# Reading the interface between a nanobody and a DUF3106 protein

The starting design is a nanobody that lies across the helices of its target, a DUF3106 domain-containing protein from Craterilacuibacter.

Target: MTRRLLLCICLYALQASAGTPASPDWNELAEHERQLLAPLARDWNRYSAPKKQDMLALVPDGVTLPPAKRARLQSKLKRWAELTPAQRQLARQNWRKLQAMSPAQQQYWRQQHTPGSLAPR

Starting nanobody: QVQLQESGGGLVQAGGSLRLSCAASERLFRLYVVGWFRQAPGREREFLAQIDRSGDETYYAESVKDRTTISRDNAKNTVYLEMNNLNADDTGIYFCAADFLDTGLLTDDPFYWGQGTQVTVSS

Modelled complex:
Amino acid sequence: MTRRLLLCICLYALQASAGTPASPDWNELAEHERQLLAPLARDWNRYSAPKKQDMLALVPDGVTLPPAKRARLQSKLKRWAELTPAQRQLARQNWRKLQAMSPAQQQYWRQQHTPGSLAPR
Amino acid sequence: QVQLQESGGGLVQAGGSLRLSCAASERLFRLYVVGWFRQAPGREREFLAQIDRSGDETYYAESVKDRTTISRDNAKNTVYLEMNNLNADDTGIYFCAADFLDTGLLTDDPFYWGQGTQVTVSS
């Protein structure tokens, strides 16, 4: 390893560390933040800074929820994390298709899909 | 803890209009998809409209889309529902609802509900 390579690694690390406190990596979160946001752990480091801040804004209220409601919050986070942006947009489009159907068609479609979800059959 | 507060309900004449407001805490409101539901006596709760976090995307139930407008003012932490050409079938309790994730749909079990506001349409 040359001196230039080590200096580049150090400068890269310093730049990453100084990047923004507003975009922390998963391992930079406090333990109570990681505990609440656990469903997002796999994808966290790929989220944009605004998305990370939106999720972190849930933590103060989220940690005060009763256990059942906190688990429901985390279930919703998990379902959200399982979707790509394109899949979230497709779920909205499917809702529009559902609204154009007859009542009988709507009931059949709901049995095959969950609105706002792309869970396969 | 998040609280959604509806206002603007009351007695309205048939053929008239209503304008409901839903207000919430500043931090959580900008994070949420917000929508309106109603429940007539003896009927299931019915989706009316929703608006995304930015206000750029709106969705309406087909039964009301031609006379209904949802809008939001994030500076005031408020979402509005306007509905015109009211009739007796529009009588019911109107609920504001919100979900913290931009999955696009509130019909899949909204996380937060308001207390509701009564709207009564007289002939």

Numbering is sequential along each chain, not an antibody scheme. The binder's CDR3 loop sets Phe100, Leu101 and Phe111 against a leucine-rich surface, while its aspartates pair with target Arg72, Lys76 and Arg92. CDR1 lies near target Asp54, and CDR2 reaches both Asp54 and Trp95.

All structures and outcomes here reflect a prediction model's view of the interface, not laboratory measurements. Each mutant is made from, and compared with, the running best, initially the starting design.

## Leu31→Tyr/Phe100→Leu/Leu105→Lys

Binder Leu31 touches target Asp54, Phe100 nestles among target Leu58, Leu73, Lys76 and Leu77, and Leu105 rests on target Trp95. What follows when the first grows, the second shrinks and the third gains a charge?

Predicted affinity decreases, and no reliable pose emerges. Lost hydrophobic packing is plausible, but no single mutation can be blamed.

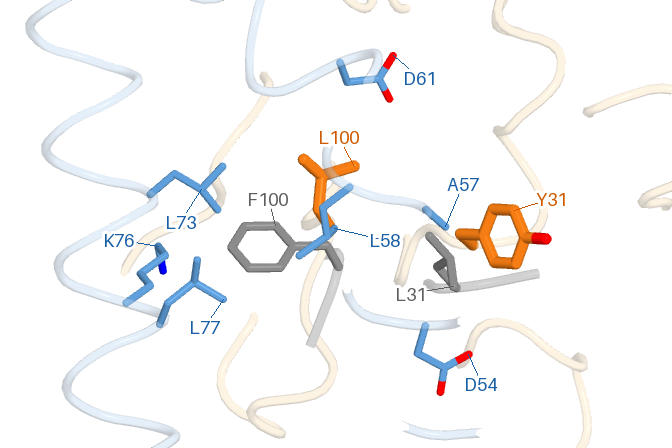
Phe100→Leu and Leu31→Tyr, with old side chains gray, new ones orange, and target residues including Asp54, Leu58 and Leu73 blue. Throughout, dashed lines are the polar contacts of just the one model drawn; some don't hold up in repeat predictions, and the text doesn't count them.

## Arg30→Lys/Asp99→Ser

Arg30 in CDR1 forms a salt bridge with target Asp54, as does Asp99 in CDR3 with target Lys76. How do lysine and serine compare?

The predicted effect is negative, and the binder's placement becomes uncertain. Since lysine preserves its position's charge, removing the acid at 99 seems the likelier cause.

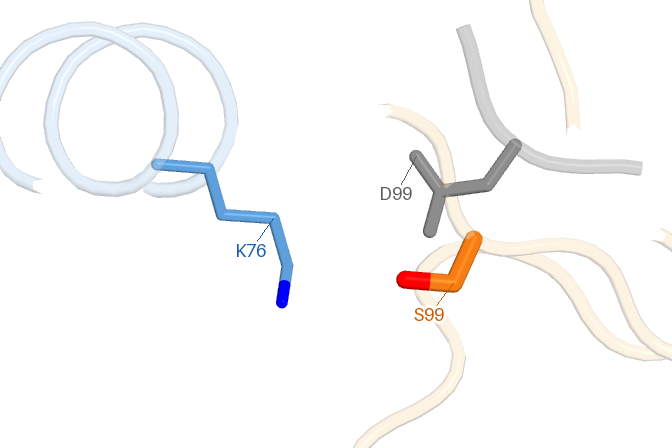
Asp99→Ser beside target Lys76.

## Tyr59→Phe/Asp99→Ser/Leu101→Met

Tyr59 in CDR2 lies on target Trp95 and Arg96. In CDR3, Asp99 pairs with target Lys76, and Leu101 contacts Lys76, Leu77 and Trp80. What comes of removing the hydroxyl and the acid while making 101 more flexible?

This is predicted to diminish binding. Phe59 meets target Arg96, Gln99 and Ala100, but neither Ser99 nor Met101 keeps a lasting contact, suggesting that the cost lies in CDR3.

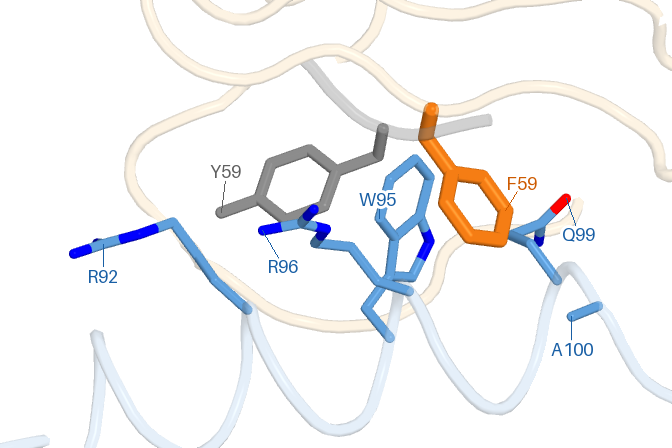
Tyr59→Phe with target Trp95, Arg96, Gln99 and Ala100.

## Asp56→Ser/Glu57→Ser/Phe100→His

In CDR2, Asp56 has no regular partner and Glu57 pairs with target Arg92. What if both become serine, while histidine replaces Phe100 among the target's leucines?

Predicted affinity falls. Neither serine engages the target, and His100 keeps target Leu58 and Leu73 but loses Lys76 and Leu77. A polar ring probably suits this patch less, though the missing salt bridge may contribute.

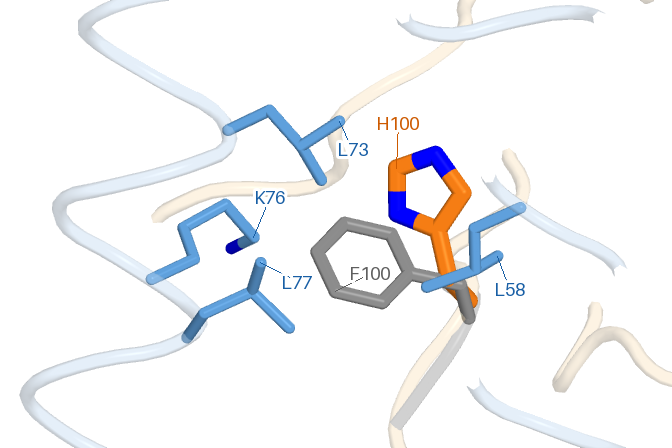
Phe100→His with target Leu58, Leu73, Lys76 and Leu77.

## Asp102→Ser/Asp108→Glu/Asp109→Tyr

In CDR3, Asp102 pairs with target Arg92, Asp108 is unengaged, and Asp109 has a salt bridge to target Arg72 and backbone hydrogen bonds to Arg72 and Lys76. What happens when the middle acid lengthens and the others turn neutral?

The effect on predicted binding is negative. Glu108 gains salt bridges to target Lys76 and Arg79, but Ser102 only grazes Arg92, and Tyr109 keeps just the backbone bond to Arg72. The new pairings apparently do not repay the losses.

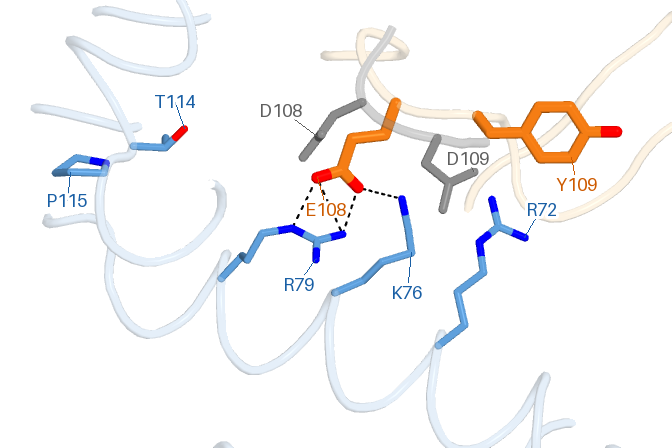
Asp108→Glu and Asp109→Tyr with target Arg72, Lys76 and Arg79.

## Thr103→Asp/Leu106→Trp

Binder Thr103 leans on target Trp80, while Leu106 has no consistent contact. How does CDR3 respond to an acid and a large ring here?

The pair is predicted to boost binding and becomes the running best. Asp103 still touches Trp80 and Trp106 finds no partner, so local contacts do not explain the gain. Elsewhere, binder Val2 and Tyr112 gain hydrogen bonds to target Asp61, while Arg30 and Leu31 release target Asp54.

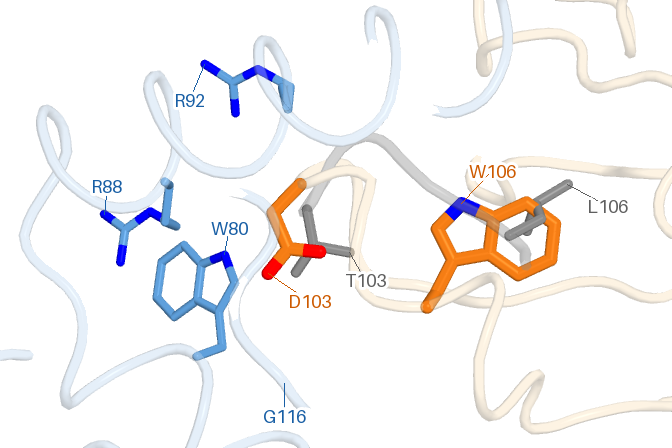
Thr103→Asp and Leu106→Trp with target Trp80, Arg88 and Arg92.

## Arg53→Leu/Gly104→Tyr

Arg53 in CDR2 pairs with target Asp54, and Gly104 in CDR3 skims target Arg92 and Trp95. What do leucine and tyrosine do here?

Predicted affinity decreases sharply. Tyr104 reaches Trp95, but Leu53 disengages and the binder shifts. Losing the salt bridge, adding bulk in place of glycine, or both could be responsible.

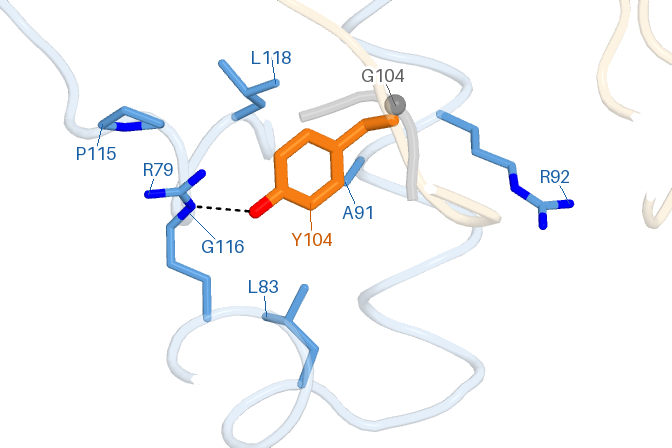
Gly104→Tyr with target Arg79, Leu83, Ala91 and Arg92.

## Phe29→Asp/Tyr32→Gln/Glu57→Ser

Binder Phe29 and Glu57 have no stable contact in the running best, and Tyr32 only brushes target Leu58. What if both CDR1 rings give way to polar side chains, with serine at 57?

Predicted affinity increases, and all three mutations carry forward. Gln32 hydrogen-bonds to target Asp54, while Asp29 and Ser57 stay unengaged, and the Val2 and Tyr112 bonds to target Asp61 disappear. An amide donor suits a carboxylate and may explain the gain, though its contribution is not isolated.

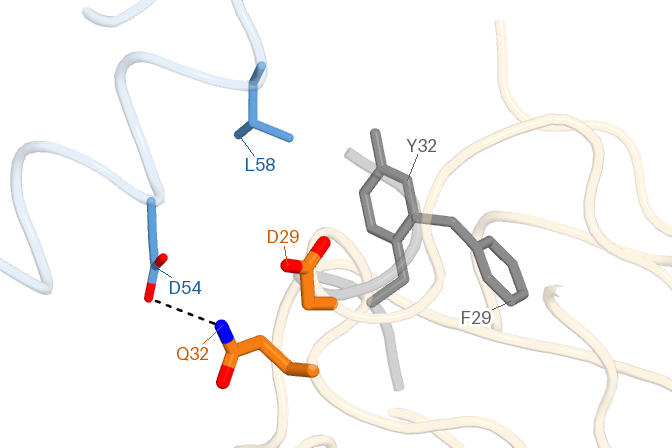
Tyr32→Gln and Phe29→Asp with target Asp54 and Leu58.

## Asp103→Thr/Thr107→Asp

In CDR3, Asp103 contacts target Trp80 and Thr107 contacts target Trp95. What results from exchanging their side chains?

Predicted binding is essentially unchanged, so the running best stays. Thr103 meets target Arg88 and Ala91 and forms a backbone hydrogen bond with Arg92, while Asp107 scarcely reaches Trp95. Gains and losses may cancel.

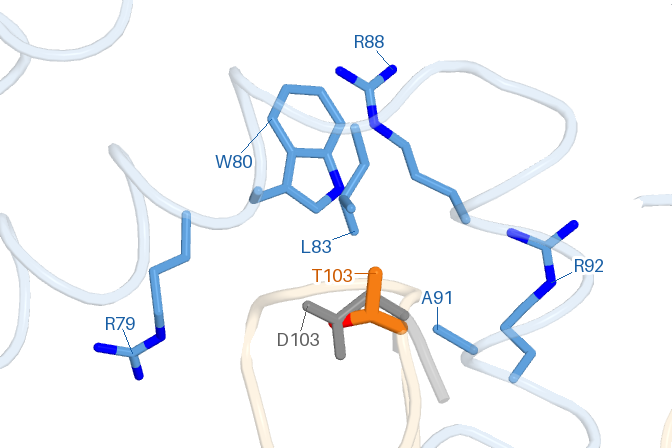
Asp103→Thr with target Trp80, Arg88, Ala91 and Arg92.

## Arg53→Trp/Phe100→Met/Leu101→Pro

Binder Arg53 pairs with target Asp54, Phe100 occupies the leucine patch, and Leu101 touches target Lys76 and Trp80. How do tryptophan, methionine and proline fare?

The predicted effect is strongly negative. In a shifted pose, Trp53 has no partner, Met100 retains only target Leu58, and Gln32 loses Asp54. Pro101 still makes contact, so the other two mutations look more suspect, although proline may distort the loop.

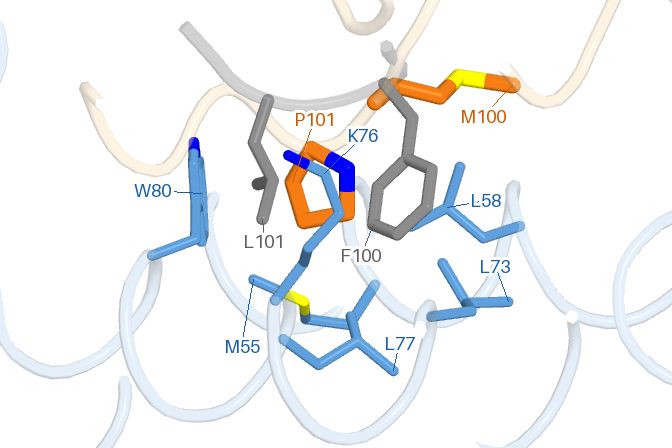
Phe100→Met and Leu101→Pro with target Leu58, Leu73, Leu77 and Trp80.

## Phe100→Met/Asp102→Gly/Asp109→Glu

In CDR3, Phe100 spans the leucine patch, Asp102's backbone bonds to target Arg92, and Asp109 engages target Arg72 and Lys76. What happens when all three become more flexible?

This is predicted to diminish binding greatly. The binder moves, Met100 again touches only target Leu58, Gly102 hardly meets Arg92, and Glu109 keeps the backbone bond to Lys76 without the Arg72 salt bridge. Preserving hydrophobicity or charge seems insufficient when shape changes.

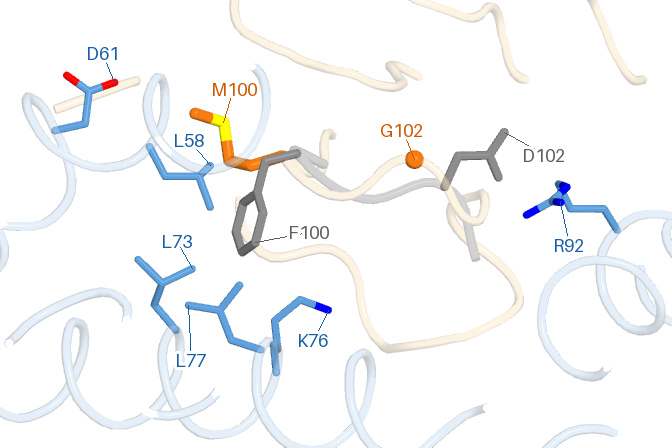
Phe100→Met and Asp102→Gly with target Leu58, Leu73 and Arg92.

## Phe100→Gln/Gly104→Val/Phe111→Val

Binder Phe100 sits on the leucine patch, Gly104 skirts target Ala91, Arg92 and Trp95, and Phe111 lies against target Leu65, Lys69, Arg72, Leu73 and Lys76. What if an amide and two valines replace them?

Predicted affinity drops steeply, leaving no dependable pose to inspect. Removing both rings probably strips away much of the hydrophobic core, and valine at 104 may add strain.

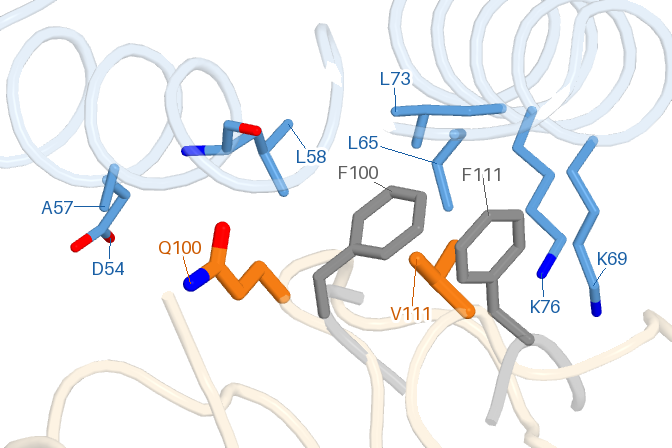
Phe111→Val and Phe100→Gln with target Leu58, Leu65, Lys69 and Leu73.

## Tyr59→Val/Phe100→Leu/Phe111→Leu

Binder Tyr59 rests on target Arg96, while Phe100 and Phe111 share target Leu73 and Lys76. How do aliphatic side chains compare with these rings?

They are predicted to diminish binding. Val59 keeps Arg96, but in an altered pose Leu100 touches only target Asp61 and Leu73, and Leu111 only Lys69 and Arg72. Leucine may be too small to cover the same surface.

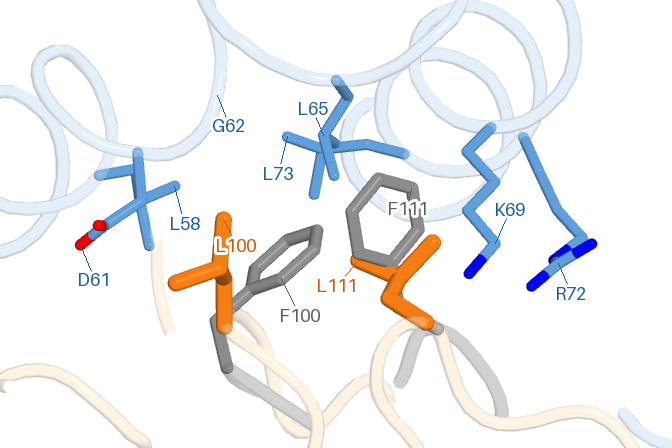
Phe111→Leu and Phe100→Leu with target Asp61, Lys69, Arg72 and Leu73.

## Arg53→Ile/Leu101→Ile

Binder Arg53 pairs with target Asp54, and Leu101 contacts target Lys76 and Trp80. What does isoleucine do at both sites?

A large decrease in predicted affinity follows. Ile101 keeps the same neighbours, whereas Ile53 loses contact and the binder repositions. That points toward the salt bridge, without clearing the branched side chain at 101.

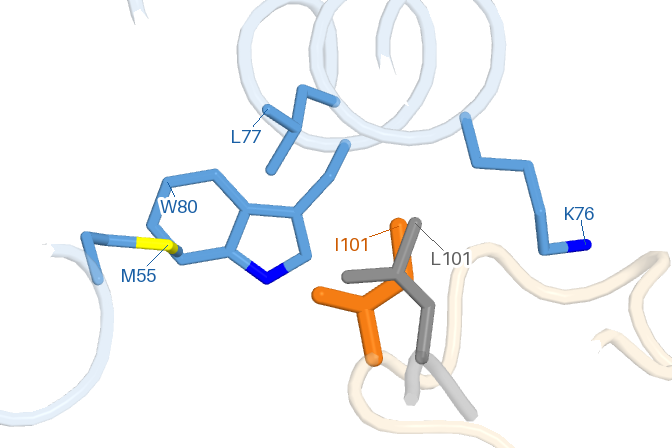
Leu101→Ile with target Met55, Lys76, Leu77 and Trp80.

## Arg30→Met/Tyr59→Phe

Binder Arg30 now pairs with target Asp61 and bonds to the backbone of Ala57, while Tyr59 touches target Arg96. What comes of removing the charge and the hydroxyl?

The predicted effect is positive, making this the running best. Phe59 spreads across target Trp95, Arg96 and Gln99. Met30 makes only glancing contact, but binder Val2 and Tyr112 regain their bonds to Asp61, and Gln1 bonds to the backbone of target Thr64. Broader ring packing or freer access to Asp61 could explain the gain.

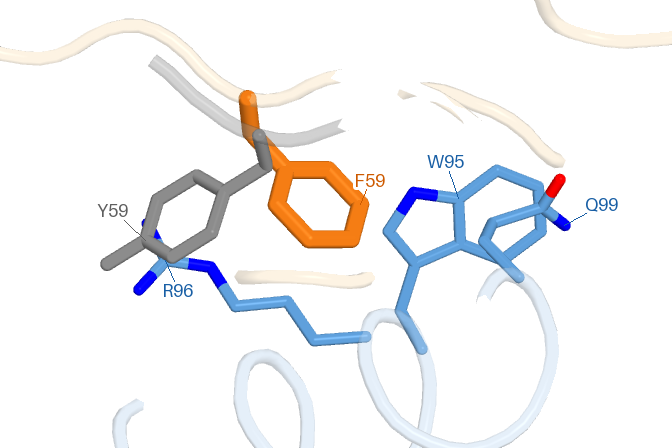
Tyr59→Phe with target Trp95, Arg96 and Gln99.

## Arg53→His/Gly104→Ile

Binder Arg53 still pairs with target Asp54, and Gly104 lightly touches target Ala91, Arg92 and Trp95. How do histidine and isoleucine change matters?

Predicted affinity decreases. The pose changes, with Ile104 reaching target Trp95, Leu98 and Trp109 and His53 left unpaired. Histidine, shorter and mostly neutral, probably cannot stand in for arginine.

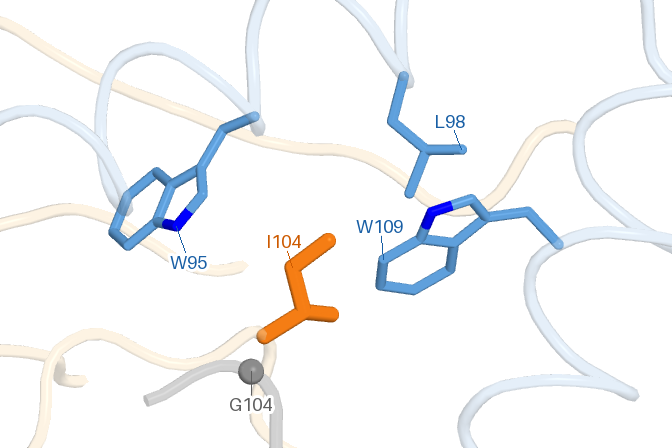
Gly104→Ile with target Trp95, Leu98 and Trp109, the old binder overlaid on the new pose.

## Asp99→Gly/Gly104→Ala

In CDR3, Asp99 pairs with target Lys76, and Gly104 lies just within reach of target Trp95. What if the first loses its side chain and the second gains a methyl?

The combination has a negative predicted effect. Ala104 settles against Trp95, but Gly99 loses contact. Although binder Asp109 picks up a salt bridge to Lys76, it seemingly cannot replace the one from Asp99.

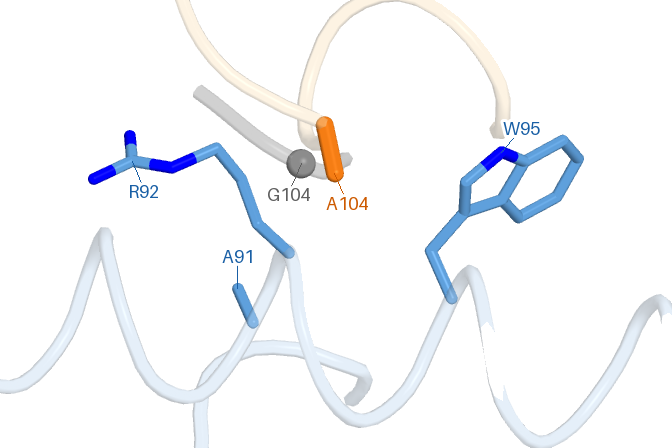
Gly104→Ala with target Ala91, Arg92 and Trp95.

## Asp99→Gly/Leu105→Val

Binder Asp99 pairs with target Lys76, and Leu105 now rests on target Ala91. What happens when both CDR3 residues shrink?

Predicted binding diminishes severely, and the binder cannot be placed with confidence. Asp99→Gly costs less alongside Gly104→Ala, so valine at 105 may add a penalty, or alanine at 104 may soften the loss.

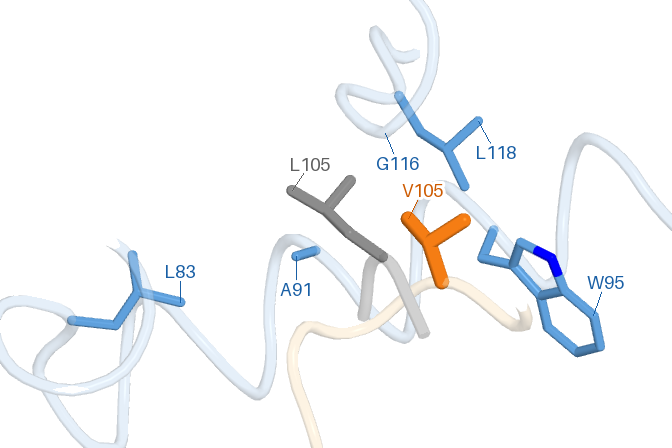
Leu105→Val with target Leu83, Ala91 and Trp95.

## What this target wants from a binder

The best design overall carries Phe29→Asp/Arg30→Met/Tyr32→Gln/Glu57→Ser/Tyr59→Phe/Thr103→Asp/Leu106→Trp. Its interface is confidently modelled, and its predicted binding is far better than the starting design's.

Final nanobody: QVQLQESGGGLVQAGGSLRLSCAASERLDMLQVVGWFRQAPGREREFLAQIDRSGDSTFYAESVKDRTTISRDNAKNTVYLEMNNLNADDTGIYFCAADFLDDGLWTDDPFYWGQGTQVTVSS

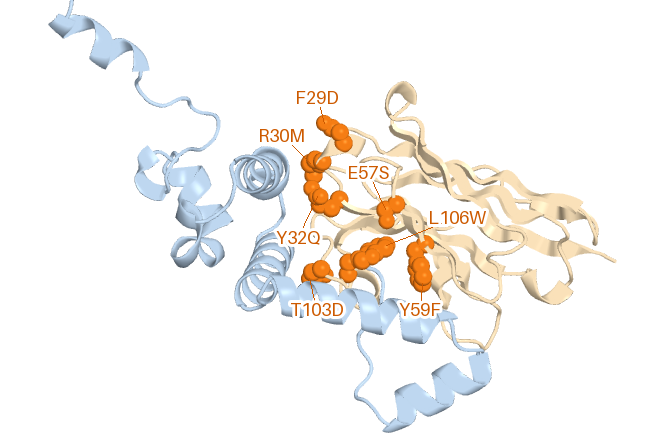
The final complex, with the target pale blue, the binder pale orange, and side chains that differ from the start as orange spheres.

The predictions favor a hydrophobic CDR3 core: phenylalanines at 100 and 111 against the target's leucines, and Leu101 beside target Trp80. Around it they favor complementary charges, with binder Arg53 facing target Asp54, Asp99 facing target Lys76, and Asp109 facing target Arg72 and Arg79. At the edges, the favored design has Gln32 hydrogen-bonding to target Asp54, Phe47 and Phe59 on target Trp95, and Val2 and Tyr112 bonded to target Asp61.

The changes to avoid are smaller, more flexible or polar replacements for the two core rings, and loss of charge at 53 or 99. Every mutant that enlarges binder Gly104 also has lower predicted affinity, even when it adds contacts. Because the mutations come in groups, these preferences are inferences from recurring patterns rather than isolated effects.